# An antibody Fv against a tautomerase-like protein, swap by swap

The target is a 4-oxalocrotonate tautomerase-like domain-containing protein, or possibly one domain of it: MPHLTVQIREETLDGSIESKLIRALTDAVAAVVGDWARAVAVVELFGVPEHRWGTGGIPGEAPAPVITLVMREGGLTHPQIPDAPARLIKSLTEAAVTVLGEAVRKQVTVLIAGVPAGRSGVGGDVV

The starting binder is an antibody Fv: VH: QITLKESGPTLVKPTQTLTLTCTFSGFSLSTPGMAVSWIRQPPGKALEWLALILSNDLKYNNPSLKSRLTVTKDTSKNQVVLTMTNMDPVDTATYYCARSFQHFAFDYWGQGTLVTVSS VL: DIQMTQSPSSLSTSVGDRVTITCRASQGVIYMLAWYQQKPGKAPKLLIYEATSLRSGVASRFSGSGSGTDFTFTISSLQPEDVATYFCQQGNSTPLTFGQGTKLEIK

Modelled complex:
Amino acid sequence: MPHLTVQIREETLDGSIESKLIRALTDAVAAVVGDWARAVAVVELFGVPEHRWGTGGIPGEAPAPVITLVMREGGLTHPQIPDAPARLIKSLTEAAVTVLGEAVRKQVTVLIAGVPAGRSGVGGDVV
Amino acid sequence: QITLKESGPTLVKPTQTLTLTCTFSGFSLSTPGMAVSWIRQPPGKALEWLALILSNDLKYNNPSLKSRLTVTKDTSKNQVVLTMTNMDPVDTATYYCARSFQHFAFDYWGQGTLVTVSS
Amino acid sequence: DIQMTQSPSSLSTSVGDRVTITCRASQGVIYMLAWYQQKPGKAPKLLIYEATSLRSGVASRFSGSGSGTDFTFTISSLQPEDVATYFCQQGNSTPLTFGQGTKLEIK
């Protein structure tokens, strides 16, 4: 299951963009890994207040969202999806820009993490 | 332990409505990415996927069966119900329920129930 | 709809032989391709998912490979208990579709 978390300035989550951002990020993953992801991808949005974001040990405001995608390693390294991490980074960045505006492009951070076989679980069972 | 079991009538007359219940244990359909599908197999023939329902209540039906199919769930009872209208002898098959998690590959299946449609 | 075409429809070979079954999708399914084993009177058993991933508890003689629209299922050394019908299935797009099956027998 592709699982996305987004840290974003709290004030940006004002009710006007959440559904659009969730949909755009879901579509961005599916464009790379396939249509199945539209049905099962999870997106969680987390607002970060100004003084709870720090860079170099200094609190300030978030310059742009941080997007983290976690999914099974097999999808990220699959021969049918050459350069999947790079394509996901580009696709997710474009989705964020589409919803939030061009001004965020240079500062949006995308992190991709692969889960090896045997390291995910549901209800206490390895899946 | 993960189990699924199909229950319902084994003999149905043409034009009647079939209702099958899948009762499962060892997992919850409230888990994000969890799905239960109905799949049938006519005697000696290929498997045919009928419908699925996901934890978020998203539903997909096989369009080849038009509007004959309805799938519903009761998460508190660990049940998924298939209703199939206007049964015909060509619908004679073993009916399975099966689960998938995150991807649409069916890792656990019920034992199946043979439904015969005849006068 | 994505049609799944298996080849051959039946196969008879000897214990210890390498078995190869192919599956062709009418459209790309990327990596959402599964392989099942079905014995008479039983439900299918998932062996391989995501084209190449072996399900936990499945013997290592089973493997899957392929790309694009062409996928291959291999038994490296046939065992007597492998007599069954084998099916491919695409999980990329609804309606989910199965191949017609390959019946595997021992000479």
């Amino acid at each position: 299951m592709p699982h996305l978390t987004v840290q974003i300035r709290e004030e940006t989550l004002d009710g006007s963009i959440e559904s659009k951002l969730i949909r755009a990020l879901t579509d961005a993953v599916a464009a790379v890994v396939g249509d199945w992801a539209r049905a099962v991808a999870v997106v969680e949005l987390f607002g970060v207040p100004e003084h709870r974001w720090g860079t170099g040990g200094i609190p300030g405001e978030a310059p742009a969202p941080v997007i983290t995608l976690v999914m099974r390693e097999g999808g990220l390294t699959h021969p049918q999806i050459p350069d999947a991490p790079a394509r996901l980074i580009k696709s997710l960045t474009e989705a964020a820009v589409t919803v939030l505006g061009e001004a965020v492009r240079k500062q949006v951070t995308v992190l991709i993490a692969g889960v090896p076989a045997g390291r995910s679980g549901v209800g206490g069972d390895v899946v | 332990q993960i189990t699924l079991k199909e229950s319902g009538p084994t003999l149905v007359k043409p034009t009647q409505t079939l209702t099958l219940t899948c009762t499962f244990s060892g997992f919850s359909l409230s888990t994000p990415g969890m799905a239960v599908s109905w799949i049938r197999q006519p005697p000696g023939k290929a498997l045919e996927w009928l419908a699925l329902i996901l934890s978020n209540d998203l539903k997909y039906n096989n369009p080849s069966l038009k509007s004959r199919l309805t799938v519903t769930k009761d998460t508190s009872k660990n049940q998924v119900v298939l209703t199939m209208t206007n049964m015909d002898p060509v619908d004679t098959a073993t009916y399975y329920c099966a689960r998938s998690f995150q991807h649409f590959a069916f890792d656990y299946w019920g034992q199946g129930t043979l439904v015969t449609v005849s006068s | 709809d994505i049609q799944m075409t298996q080849s051959p429809s039946s196969l008879s070979t000897s214990v210890g032989d390498r078995v190869t079954i192919t599956c062709r999708a009418s459209q790309g399914v990327i990596y959402m391709l599964a392989w099942y084993q079905q014995k008479p009177g039983k439900a299918p058993k998932l062996l391989i998912y995501e084209a190449t991933s072996l399900r936990s508890g499945v013997a290592s003689r089973f493997s899957g490979s392929g790309s694009g629209t062409d996928f291959t299922f291999t038994i490296s050394s046939l065992q007597p208990e492998d007599v069954a019908t084998y099916f491919c299935q695409q999980g990329n797009s609804t309606p989910l579709t199965f191949g017609q099956g390959t019946k595997l027998e021992i000479k």

The site includes the target's helical residues V33, D35, W36 and A39, a loop from H78 to I81, and M1, V122 and V127 at the ends of the chain. Binder residues are marked heavy or light, and unmarked residues belong to the target. Numbering runs sequentially along each chain rather than following an antibody scheme.

All structures and binding outcomes here are computed predictions, not assay results. Each variant is built on the running best, initially the starting Fv, and compared with it.

## The aromatic contacts around W36 and A39

Problem: Heavy F101 rests on V122 and V127, and heavy F104 on W36 and A39. What does heavy F101L/F104E do to this CDR-H3 patch?

Solution: The calculation disfavors it and finds no reliable pose. Putting a charge against a nonpolar surface may be costly, but this variant cannot separate the two swaps.

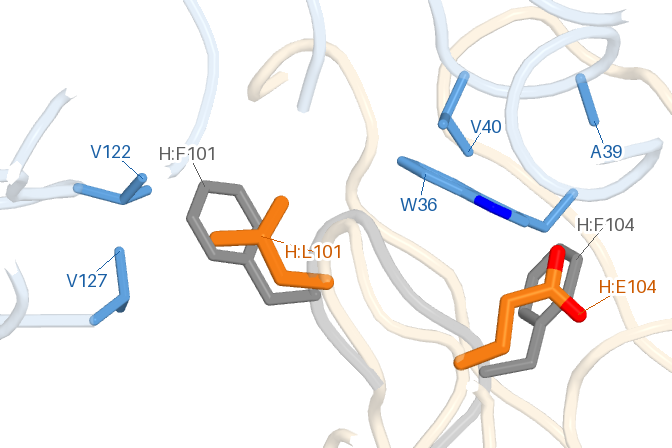
Heavy F101L/F104E near W36, A39, V122 and V127, with old side chains in gray, new ones in orange and target residues in blue. Throughout, dashed lines are the polar contacts of just the one model drawn; the text follows the consensus of the predictions, so the two can differ.

Problem: Light Y31 lies against W36, G75, H78 and I81, while light S93 grazes D35. How does light Y31G/S93Y fare?

Solution: The pair is predicted to be damaging, and the Fv's placement becomes uncertain. Glycine plausibly leaves a gap where the ring joined helix and loop, though the new tyrosine could also contribute.

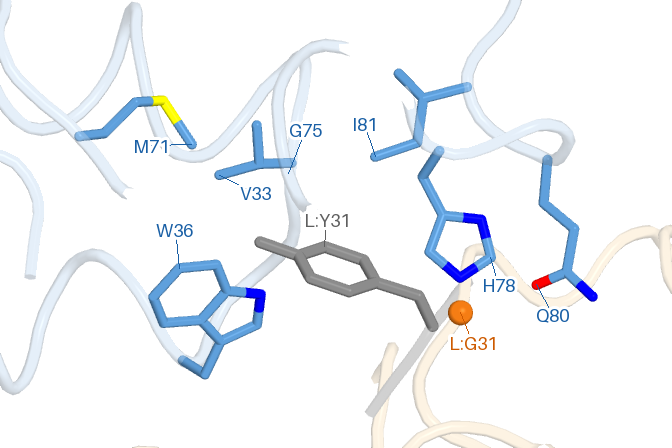
Light Y31G among W36, G75, H78 and I81.

Problem: Heavy L54 in CDR-H2 touches A39, and heavy F101 covers V122 and V127. What happens with heavy L54F/F101N?

Solution: This variant is disfavored by the calculation. One swap adds bulk and the other polarity, but without a dependable pose neither can be singled out.

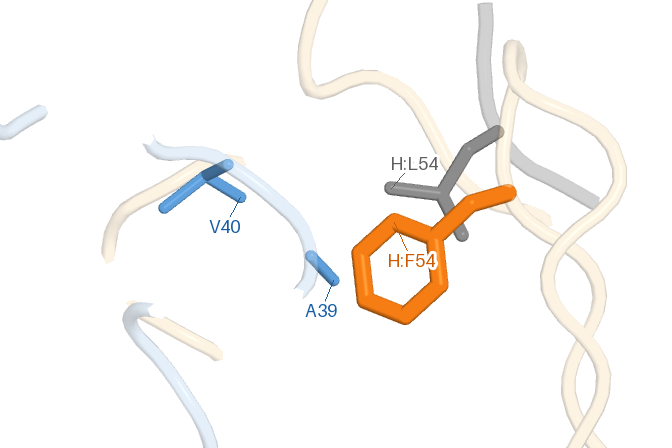
Heavy L54F beside A39 and V40.

## CDR-L3 and the backbone of W36

Problem: Light N92 forms a backbone-to-backbone hydrogen bond with W36. What if light N92Q lengthens its side chain by one carbon?

Solution: The swap is predicted to be damaging and yields no trustworthy pose. Glutamine keeps the amide, so side-chain reach may matter here.

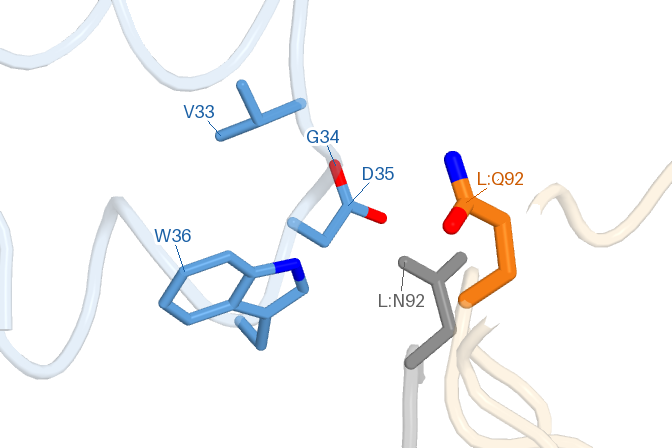
Light N92Q next to G34, D35 and W36.

Problem: Light N92Y puts a ring on the same residue that bonds to the W36 backbone. How is it received?

Solution: The calculation disfavors it, again without a settled pose. Tyrosine may be too bulky so near the target's main chain.

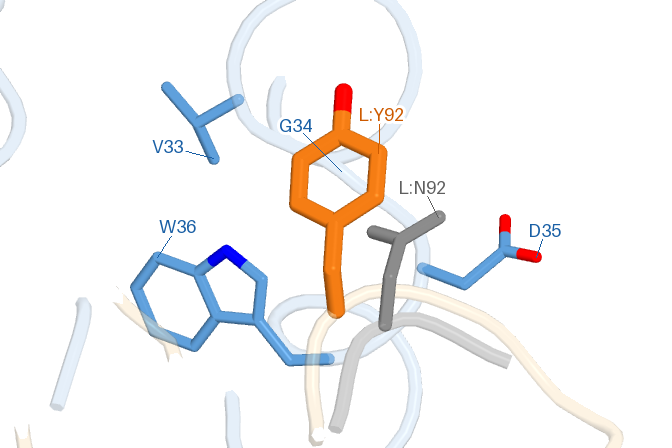
Light N92Y next to G34, D35 and W36.

## CDR-L1 and CDR-L2 along the target loop

Problem: Light I30 in CDR-L1 leans on I81. What comes of making it small and polar with light I30S?

Solution: The swap is predicted to be advantageous and enters the running best. Light S30 hydrogen-bonds to the V33 backbone, and framework residue light S67 gains a hydrogen bond to Q80. These polar links appear to outweigh the lost hydrophobic contact.

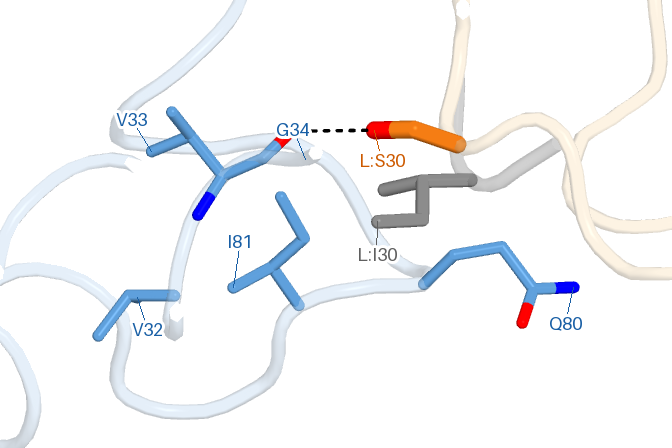
Light I30S with V33, Q80 and I81.

Problem: Heavy N56 only brushes A39, while light Y31 now sits against G75, H78 and I81. Where does heavy N56Y/light Y31H lead?

Solution: It is strongly disfavored by the calculation, with no reliable pose to inspect. The smaller, more polar histidine may fill tyrosine's place poorly, although the heavy swap could share the blame.

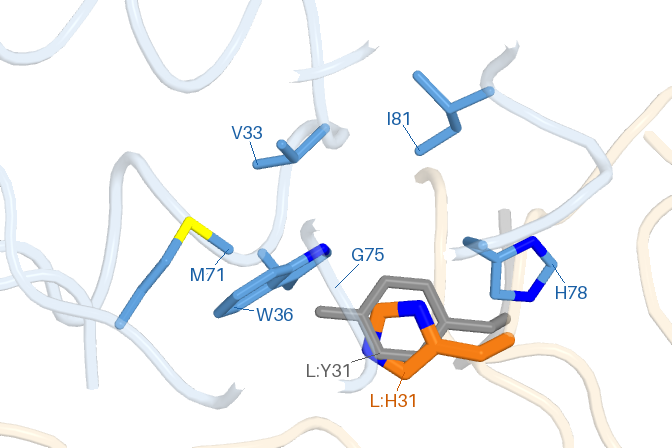
Light Y31H among W36, G75, H78 and I81.

Problem: Framework residue light Y49 scarcely reaches R72, and light T52 in CDR-L2 has no lasting target contact. What is the effect of light Y49D/T52F?

Solution: The calculation strongly favors the pair, and both swaps carry forward. Light F52 lies along H78, P79 and Q80, while light D49 makes no steady contact. Light S30 gains a backbone hydrogen bond to Q80, light Y31 meets W36 and Q80, and light S67 lets go of Q80. The light chain seems to settle differently against the loop, but neither swap can be credited alone.

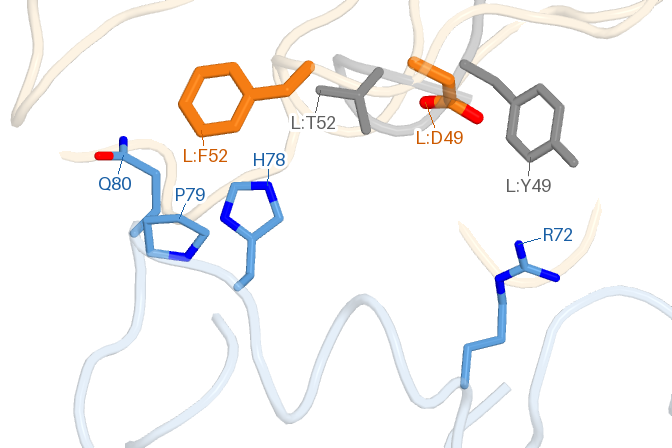
Light Y49D/T52F with R72, H78, P79 and Q80.

Problem: Light S30 bonds to the V33 backbone and has a backbone hydrogen bond to Q80. What happens when light S30A removes its hydroxyl?

Solution: The change is predicted to be severely damaging. The Q80 bond survives, but the V33 bond disappears, and light Y31, light F52 and light F71 all lose their packing against Q80. The hydroxyl probably anchors CDR-L1 and helps position its neighbors.

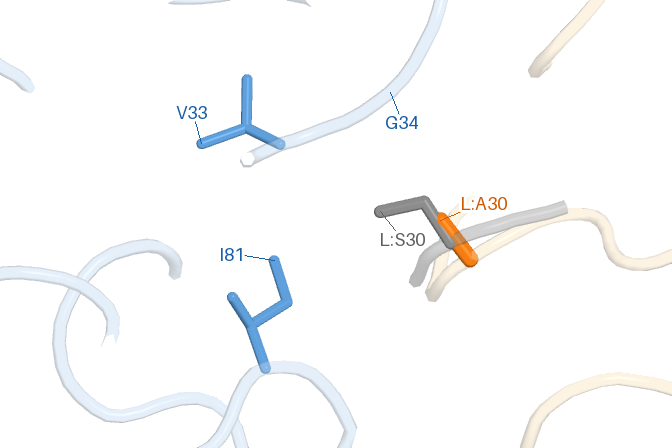
Light S30A near V33, G34 and I81.

## The surfaces at A39 and H78

Problem: Heavy Y60 in CDR-H2 rests against A39. Does heavy Y60N make a difference?

Solution: It is predicted to be tolerated, with essentially no change, so the running best keeps tyrosine. Asparagine has no persistent target contact, suggesting that this touch on A39 contributes little.

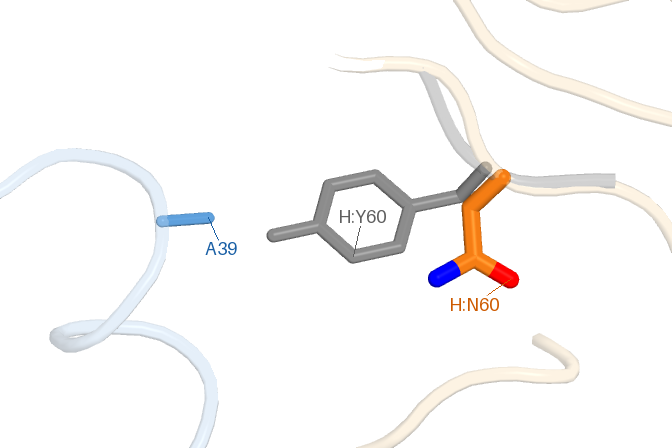
Heavy Y60N beside A39.

Problem: Light A51 just skims H78. How does the larger, branched side chain of light A51V perform?

Solution: It is favored by the calculation and joins the running best. Valine presses against H78, although light F52 loses contact with Q80. The added methyl groups likely fill spare room beside the histidine ring.

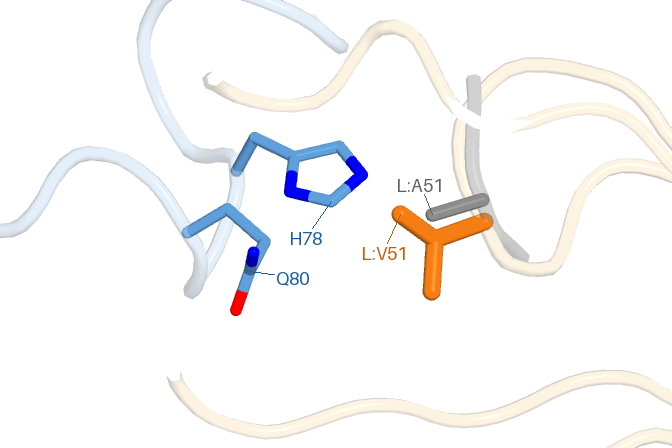
Light A51V with H78 and Q80.

Problem: Heavy F104 spans W36 and A39. What follows from heavy F104L, which stays hydrophobic but has no ring?

Solution: The calculation disfavors it. Leucine holds no steady contact, though heavy L54 picks up A39. The broad phenylalanine ring probably suits the tryptophan surface, a reading that also fits the earlier variant containing heavy F104E.

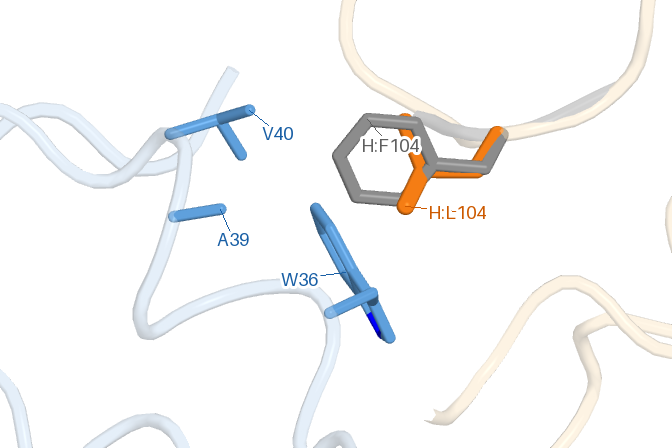
Heavy F104L near W36, A39 and V40.

Problem: Light F52 now covers H78 and P79. What does the smaller, polar side chain of light F52N do?

Solution: The swap is predicted to be tolerated, about level with the running best, which retains phenylalanine. Asparagine only grazes H78, so ring packing does not readily explain the gain from light Y49D/T52F. That gain may owe something to light Y49D or to removing the threonine.

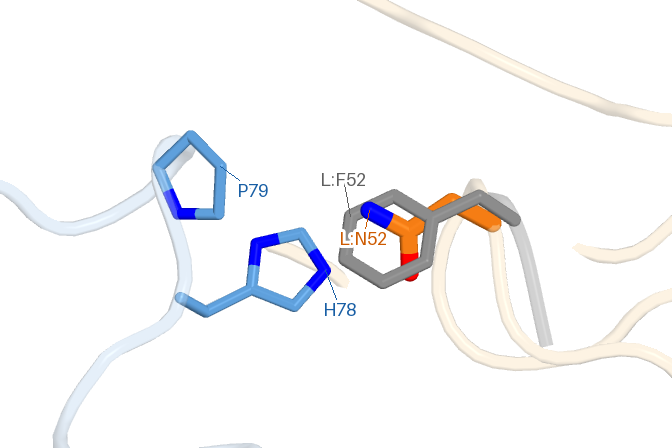
Light F52N beside H78 and P79.

## The W36 region and the C-terminal valines

Problem: Light Y31 contacts W36, G75, H78, Q80 and I81. How does light Y31R compare?

Solution: Arginine is strongly disfavored by the calculation. It keeps G75, H78 and I81 but loses W36 and Q80. A flexible, charged chain apparently cannot bridge helix and loop as tyrosine does, consistent with the glycine and histidine variants.

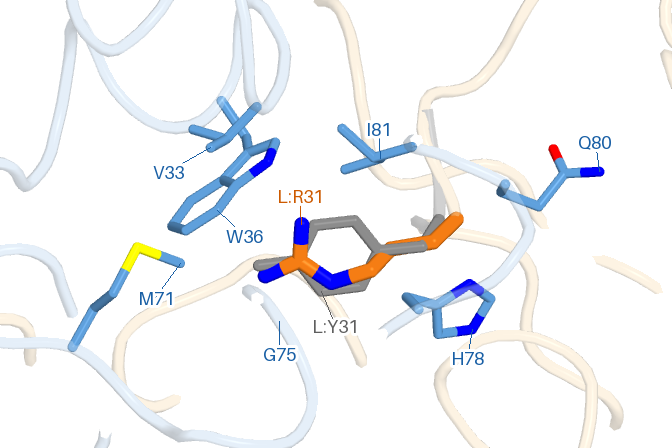
Light Y31R among W36, G75, H78, Q80 and I81.

Problem: Heavy F101 lies over V122 and V127. What does heavy F101L do on its own?

Solution: It is predicted to be roughly neutral and is not carried forward. Leucine keeps only V127, which seems sufficient. This points to heavy F104E as the likelier liability in heavy F101L/F104E, although the light chain has since changed.

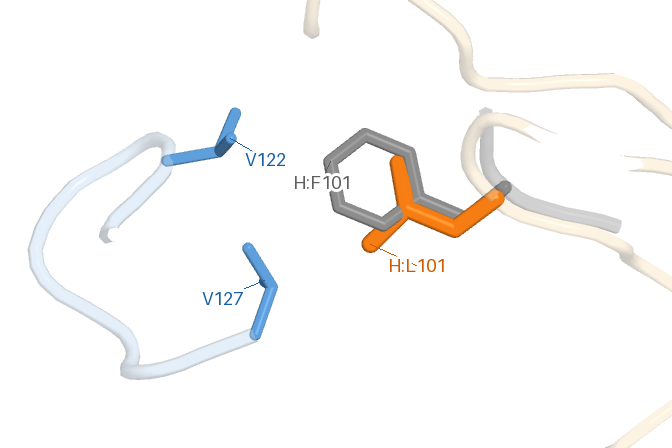
Heavy F101L with V122 and V127.

Problem: Light N92 now nestles against G34 and hydrogen-bonds to the backbones of D35 and W36. What results from shortening it with light N92S?

Solution: The swap is predicted to be highly damaging. Serine retains only the main-chain bond to W36, while heavy L54 gains contact with A39. With glutamine and tyrosine also disfavored, asparagine appears to offer the length and hydrogen-bonding geometry this spot needs.

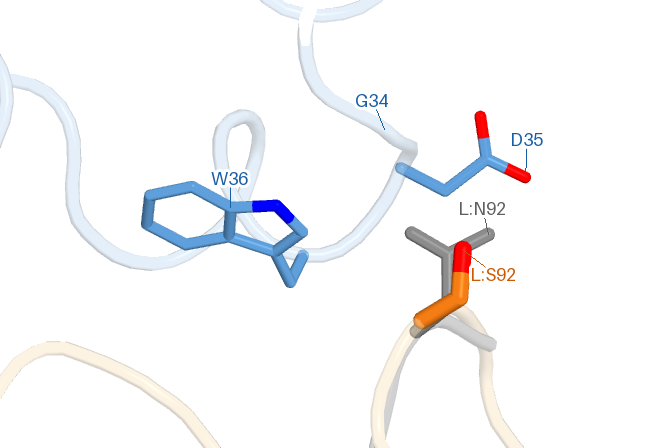
Light N92S next to G34, D35 and W36.

## The whole interface

The best design overall carries light I30S/Y49D/A51V/T52F and an unchanged heavy chain. The calculation strongly favors it over the start and models its interface with confidence.

Its sequence is: VH: QITLKESGPTLVKPTQTLTLTCTFSGFSLSTPGMAVSWIRQPPGKALEWLALILSNDLKYNNPSLKSRLTVTKDTSKNQVVLTMTNMDPVDTATYYCARSFQHFAFDYWGQGTLVTVSS VL: DIQMTQSPSSLSTSVGDRVTITCRASQGVSYMLAWYQQKPGKAPKLLIDEVFSLRSGVASRFSGSGSGTDFTFTISSLQPEDVATYFCQQGNSTPLTFGQGTKLEIK

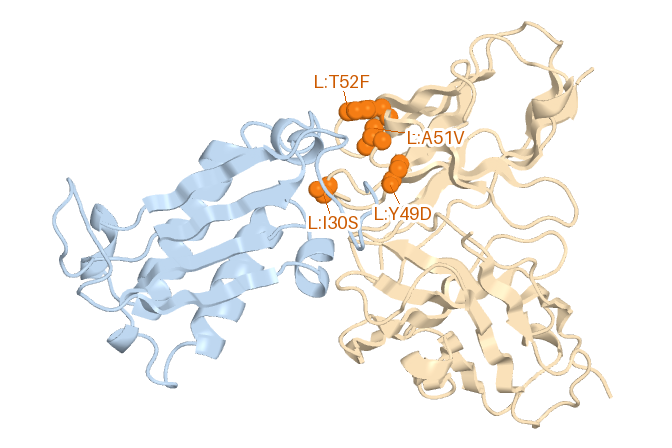
The final complex, with the target in pale blue, the binder in pale orange and side chains that differ from the start as orange spheres.

The predictions favor a binder that surrounds W36 with aromatic rings, notably phenylalanine at heavy 104 and a tyrosine at light 31 that also reaches the H78 to I81 loop. They favor short polar side chains facing the target's backbone, with serine at light 30 for V33 and asparagine at light 92 for D35. Beside H78, they prefer a compact hydrophobic valine at light 51.

Light D49 and light F52 are favored as a pair, though the ring at light 52 looks replaceable, as do those at heavy 60 and heavy 101. The swaps to avoid, according to the calculation, are those that replace the rings at light 31 or heavy 104, remove the hydroxyl at light 30, or resize the asparagine at light 92.